The target was an acyl carrier protein from Bacteroidia.

Target sequence: MITLNEFVAKFASEFDETPVEKFTPSTVYKELDEWGSLTALSIISMIDEEFDKFLTGADLRSVSTIEELYGLIQTK

Starting nanobody, numbered sequentially along the chain: QVQLVESGGGLVQPGGSLRLSCAASGFIFEDYNMNWYRQVPGQGLEWVTSILADGLTIYADSVKGRFTVSRDNPKSTVSLQMNSLKPEDTGVYYCMARDLETAGTEHWGQGTQVTVSS

Computed backbone of the complex, before any changes:
């Protein structure tokens, strides 16, 4: 299981235009300018690859911060 | 007007327990995720746990297995049962409600002090 800090880094890597310093455990990812359906699909794909877990768009909308998402993944 | 009021903090020895409560008003409580954060001395705000609108609970690794969050929608309250308390759990605990439609809208309580000391 990758750590929260490793997850934050992998989350950030799915973004092309957002500076890496914007990404912390407390980042509200739905408020990032680059957040949208394309980045949501990239995040779902990354979670599948890293955790072997299948999240939906509804799952991503159900929480707000990167650390909350990390916690949600653990419940799947 | 949204209002969140925490209670139940206090001084407890290591290994002890406390139960925090947060009373909410001014919004449709059952539609919100409810959150506990803590301000630990010498550190920033730390996320502790959330209970989602649908009742699902998620926890920070540091408290998982020791803390239990719950909500009572008819009473518009959220509770945090803290067991096996450690000195590193010392801090000011804040209740926070986040609007799912606008992920940036946060409502914070005043906080309640928890001190774990031998």
């Amino acid at each position: 299981m990758i750590t929260l800090n490793e997850f934050v880094a992998k989350f950030a890597s799915e973004f092309d235009e957002t500076p890496v310093e914007k990404f912390t455990p407390s980042t509200v990812y739905k408020e990032l300018d680059e957040w949208g359906s394309l980045t949501a699909l990239s995040i779902i794909s990354m979670i599948d690859e890293e955790f072997d877990k299948f999240l939906t768009g509804a799952d991503l909308r159900s929480v707000s911060t990167i650390e909350e998402l990390y916690g949600l993944i653990q419940t799947k | 007007q949204v209002q969140l009021v925490e209670s139940g903090g206090g001084l407890v020895q290591p290994g002890g327990s406390l139960r925090l409560s947060c009373a909410a008003s001014g919004f449709i409580f059952e539609d919100y995720n409810m959150n506990w954060y803590r301000q630990v001395p010498g550190q920033g705000l730390e996320w502790v746990t959330s209970i989602l609108a649908d009742g699902l609970t998620i926890y920070a690794d540091s408290v998982k297995g020791r803390f239990t969050v719950s909500r009572d929608n008819p009473k518009s309250t959220v509770s945090l049962q803290m067991n096996s308390l450690k000195p590193e759990d010392t801090g000011v605990y804040y209740c926070m409600a986040r609007d799912l439609e606008t992920a940036g809208t946060e409502h914070w309580g005043q906080g309640t002090q928890v001190t774990v000391s031998s």

None of these binders was made or assayed, and all structures and binding effects are predictions.

Carrying Ile58Met, the binder was predicted to attach far less firmly. Ile58, in CDR2, had rested against Glu68 and Gly71 on a target helix, but the mutant had no reliable docked position. Methionine is also hydrophobic, so the compact, branched shape of isoleucine probably mattered.

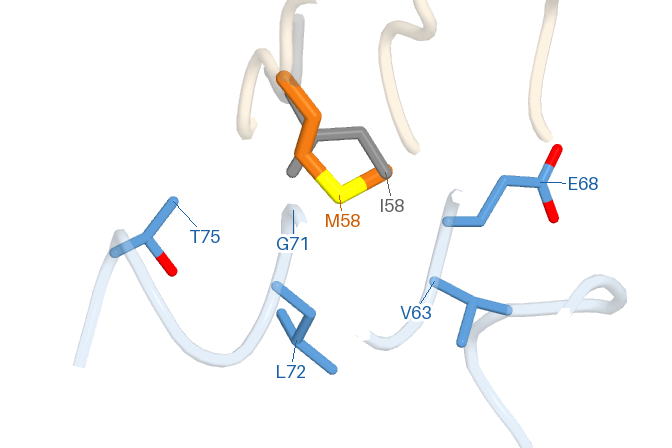
Ile58Met beside target Glu68, Gly71 and Leu72, with the old side chain gray, the new one orange and target residues blue. In every panel, a dashed line is a polar contact in that particular model; some don't hold up in repeat predictions, and the text doesn't count them.

Once Leu52Pro and Glu106Asp were introduced, the nanobody became a much weaker binder in the model. Leu52 of CDR2 had packed against Val63 in a target loop, whereas Glu106 of CDR3 had made no lasting contact. The mutant could not be placed with confidence. Loss of the leucine was the likelier cause, although the replacements were not separated.

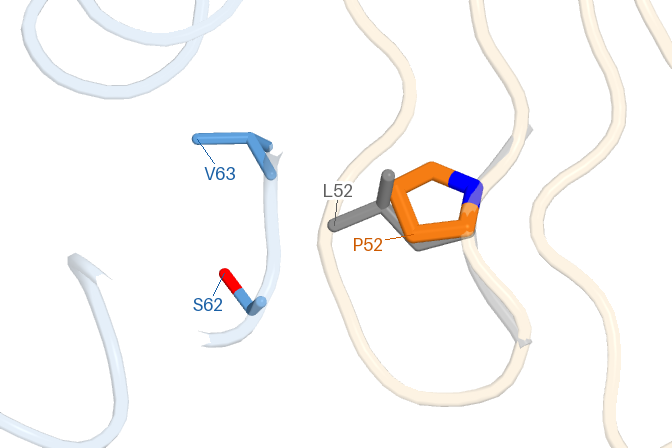
Leu52Pro near target Ser62 and Val63, overlaid on the parent's pose.

With Leu52Tyr, computed binding went down sharply. The tyrosine hydrogen-bonded to target Ser62 and packed against Ser62 and Leu72 instead of Val63, while binder Tyr37 gained a hydrogen bond to target Glu68. However, binder Ile58 lost its packing on Glu68, and binder Gly104 lost its backbone hydrogen bond to target Glu31. The larger ring apparently won new contacts by disturbing the existing fit.

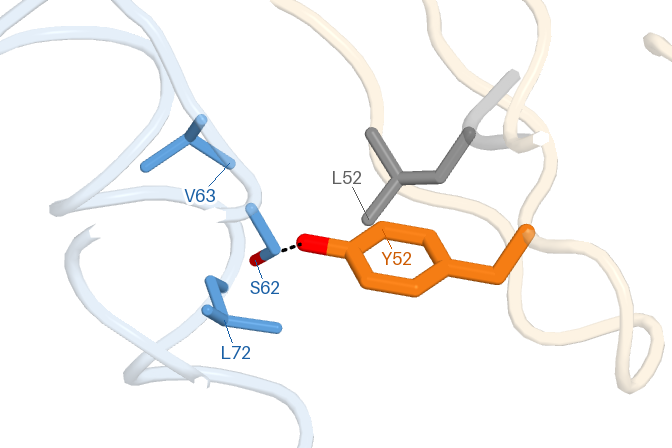
Leu52Tyr with target Ser62, Val63 and Leu72.

When the binder took on Leu56Asn, its predicted engagement with the target was enhanced. Both side chains at this CDR2 position only grazed target Leu72 and Thr75, so the contacts did not explain the gain. A polar amide may simply have suited a largely exposed site. This mutant became the parent sequence.

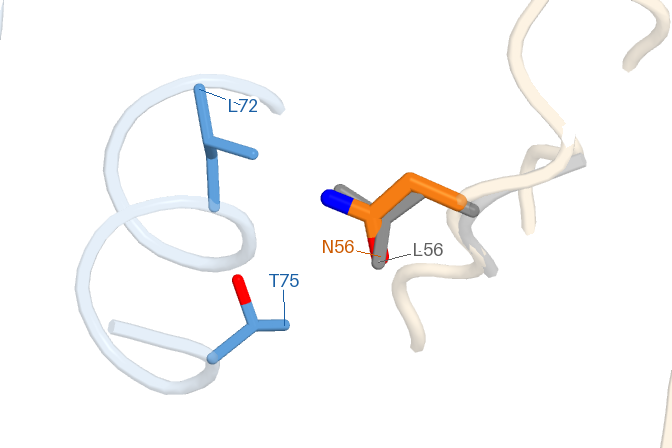
Leu56Asn beside target Leu72 and Thr75.

Introducing Asn33Ile and Arg98Trp gave a steep decline in predicted binding. Asn33 of CDR1 had hydrogen-bonded to the backbone of target Ser62, and Arg98 of CDR3 had lain against target Ser64. No dependable complex emerged. An isoleucine side chain cannot form that bond, and tryptophan is a rigid substitute for arginine, so either could have been responsible.

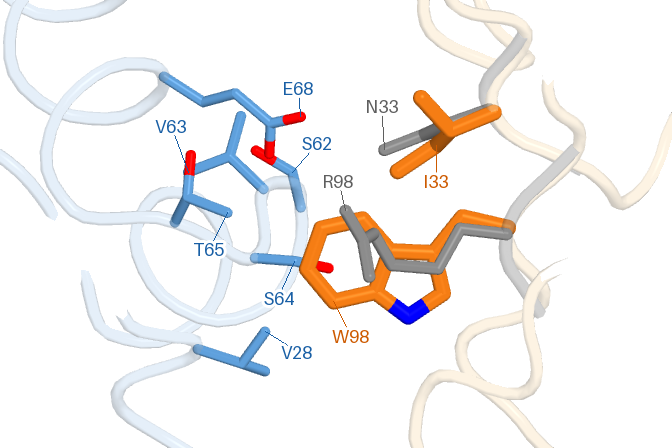
Asn33Ile and Arg98Trp near target Ser62 and Ser64, superimposed on the parent's pose.

Carrying Arg98Ser and Leu100Ile, the binder was expected to hold the target far less firmly, and its placement was uncertain. Arg98 had packed against target Ser64, while Leu100, also in CDR3, had only brushed target Lys30, Arg61, Ser62 and Ser64. Serine was perhaps too short to replace arginine, though the isoleucine may have contributed.

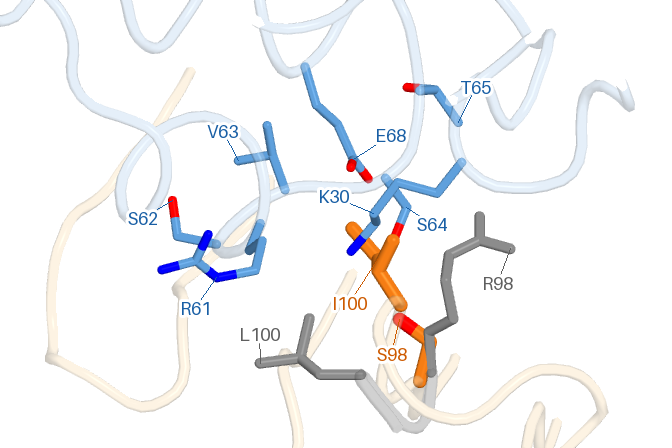
Arg98Ser and Leu100Ile near target Lys30, Arg61, Ser62 and Ser64, overlaid on the parent's pose.

Once Leu52His was introduced, the nanobody became a far weaker predicted binder, with no well-defined docking. A flat, polar imidazole was presumably a poor substitute for leucine against the hydrocarbon side chain of target Val63.

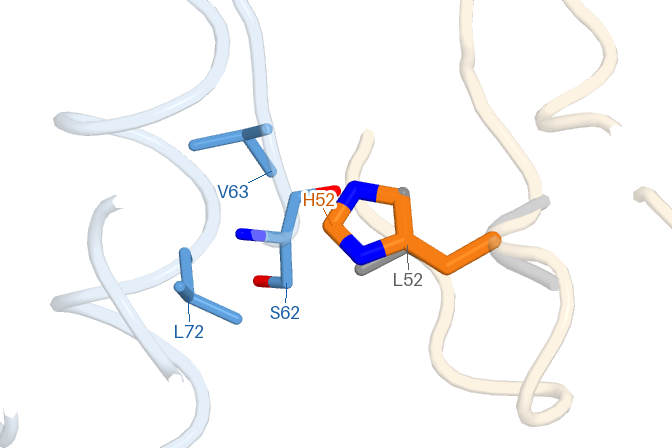
Leu52His near target Ser62, Val63 and Leu72, superimposed on the parent's pose.

With Leu52Thr, modelled binding went down, though less severely than with the other replacements at this position. Where leucine had packed against target Val63, threonine made only glancing contact with Ser62 and Val63. It was probably small enough to fit but too short to fill the space.

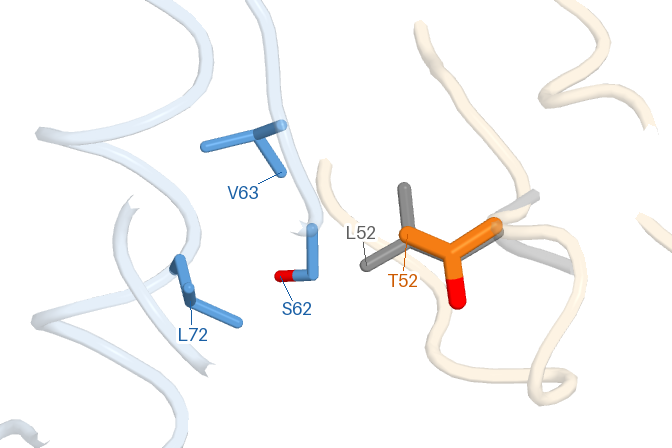
Leu52Thr with target Ser62, Val63 and Leu72.

When the binder took on Asn56His and Arg98Glu, its computed engagement was severely impaired, and no trustworthy arrangement was found. Asn56 had been only lightly in contact with target Leu72 and Thr75, whereas Arg98 had packed against target Ser64. Reversing the charge near the target's acidic Glu68 may have been unfavorable, but the histidine could not be ruled out.

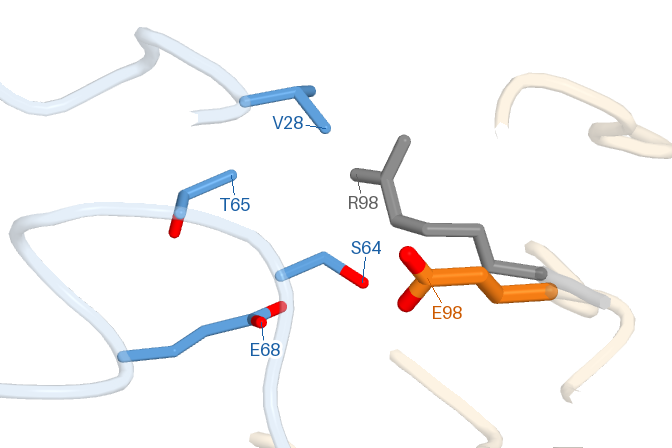
Arg98Glu near target Ser64, Thr65 and Glu68, overlaid on the parent's pose.

Introducing Thr57Ser and Arg98Lys brought a large decline in predicted binding. In CDR2, position 57 lost its faint contact with target Thr75, while binder Asn56 now packed against that residue. Lys98 hydrogen-bonded to target Ser64 and packed against Ser62, but its positive charge lay close to target Lys30. Repulsion may have outweighed the new contacts, although the lysine was not tried alone.

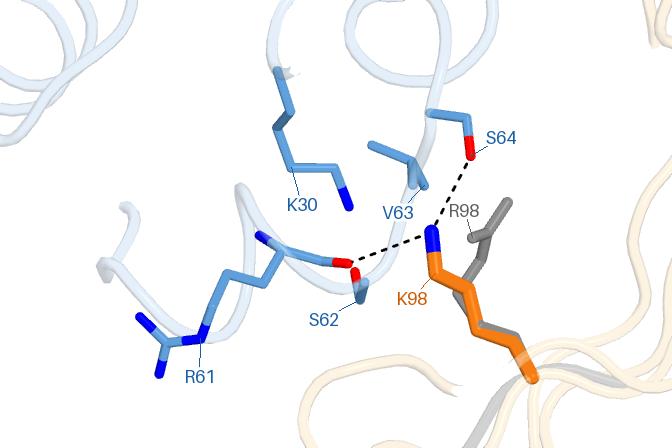
Arg98Lys with target Lys30, Ser62 and Ser64, the parent overlaid on the mutant's pose.

Carrying Ile58Gln and Arg98Ala, the binder was modelled as attaching far less firmly and had no convincing position on the target. In the parent sequence, Ile58 had covered target Glu68, Gly71 and Leu72, and Arg98 had met target Ser64. One replacement made a hydrophobic contact polar and the other removed most of a long side chain, so both were plausible causes.

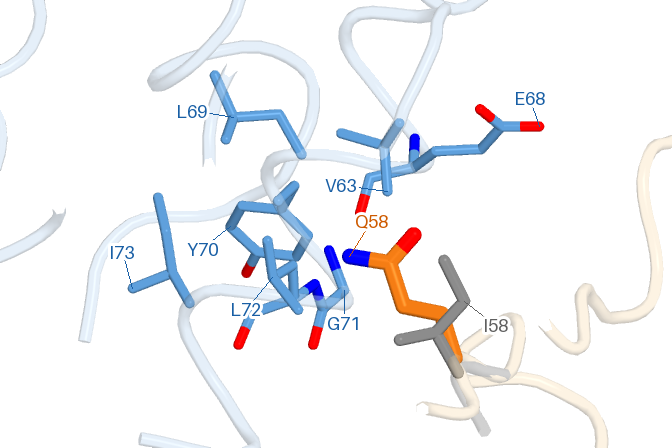
Ile58Gln near target Glu68, Gly71 and Leu72, superimposed on the parent's pose.

Once Ser50Thr was introduced, predicted binding was neither appreciably tighter nor weaker. Ser50 of CDR2 had hydrogen-bonded to target Glu68 in the starting design but scarcely reached it in the current parent sequence. Threonine formed that bond without evident benefit, perhaps because it merely displaced water from the carboxylate. Serine was retained.

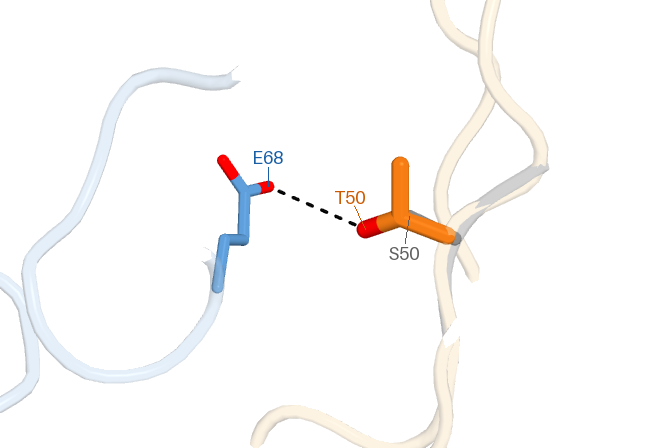
Ser50Thr beside target Glu68.

With Ala103Pro and Gly104Ser, computed binding went up. In CDR3, Ala103 had packed against target Glu31, which Gly104 by then only skimmed. Pro103 kept the Glu31 contact and added target Val28, while Ser104 also settled against Glu31. The pair offered more surface and may have stiffened the loop, though neither could be credited alone. Both joined Asn56 in the parent sequence.

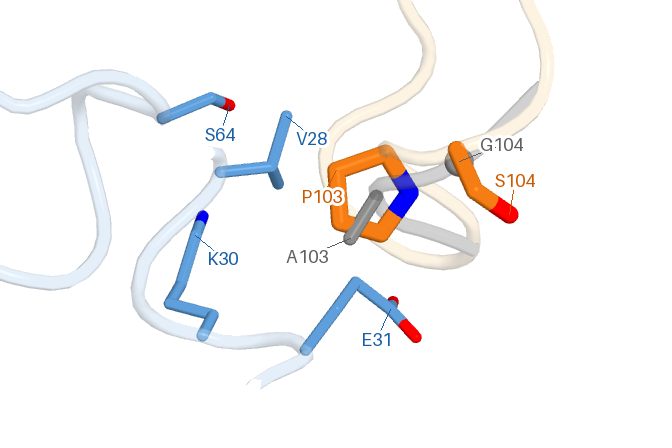
Ala103Pro and Gly104Ser with target Val28, Lys30 and Glu31.

When this new parent sequence took on Leu52His, its predicted engagement was greatly impaired. Leu52 had been packing against target Ser62 and Val63, and the histidine mutant again docked unreliably. The altered CDR3 evidently did not relieve the dependence on leucine.

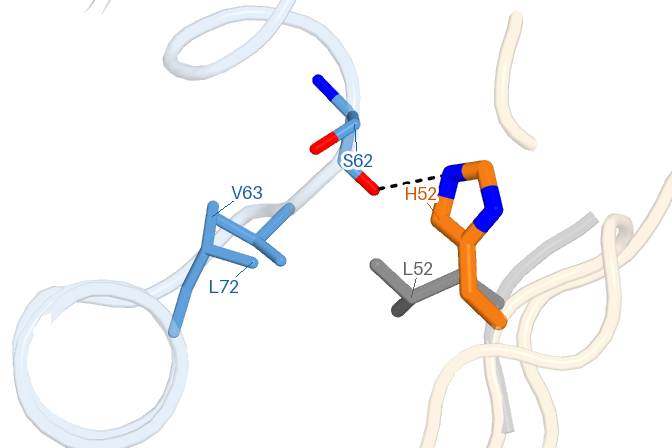
Leu52His with target Ser62, Val63 and Leu72.

Introducing Leu100Pro gave an improvement in modelled binding. Leu100 had come to rest against target Ser62, whereas Pro100 accepted a backbone hydrogen bond from target Lys30. Because its ring restricts the main chain, proline may have held CDR3 in a shape suited to that bond. The replacement entered the parent sequence.

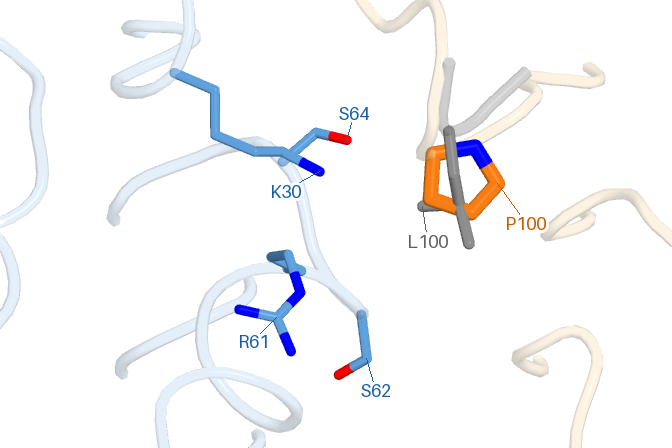
Leu100Pro with target Lys30, Arg61, Ser62 and Ser64.

Carrying Ser50Arg, the binder was predicted to attach far less firmly, with no clear binding arrangement. Ser50 had made only marginal contact with target Glu68. Arginine could in principle pair with that acid, but a site that accommodated serine and threonine probably lacked room for it.

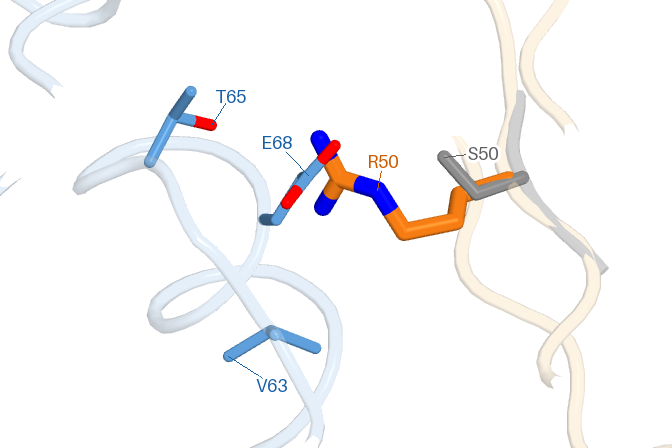
Ser50Arg near target Val63, Thr65 and Glu68, overlaid on the parent's pose.

The best design combined Leu56Asn, Leu100Pro, Ala103Pro and Gly104Ser. It was predicted to bind far better than the starting nanobody, through a confidently modelled interface.

Final sequence: QVQLVESGGGLVQPGGSLRLSCAASGFIFEDYNMNWYRQVPGQGLEWVTSILADGNTIYADSVKGRFTVSRDNPKSTVSLQMNSLKPEDTGVYYCMARDPETPSTEHWGQGTQVTVSS

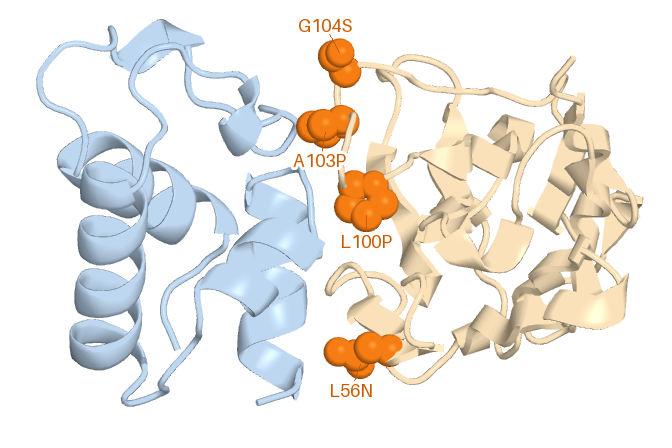
The final complex, with the target pale blue, the binder pale orange and the side chains that differ from the start as orange spheres.

The predictions favored branched, aliphatic side chains at two CDR2 positions: Leu52 against target Val63, and Ile58 against target Glu68, Gly71 and Leu72. Framework Trp47, never varied, lay on target Glu67 and Glu68. Binder Asn33 supplied an amide to the backbone of target Ser62, and binder Arg98 a long side chain against target Ser64. Both appeared worth keeping, although they were only ever replaced alongside other residues.

Around these contacts, the models preferred a small hydroxyl side chain at binder position 50, asparagine over leucine at 56, and a CDR3 bearing Pro100, Pro103 and Ser104 against target Val28, Lys30 and Glu31. They disfavored rings or a shorter polar residue at 52, methionine at 58, arginine at 50 and, less certainly, a positive charge close to target Lys30. An added hydrogen bond did not by itself ensure better predicted binding, and the favored replacements all left the central packing intact.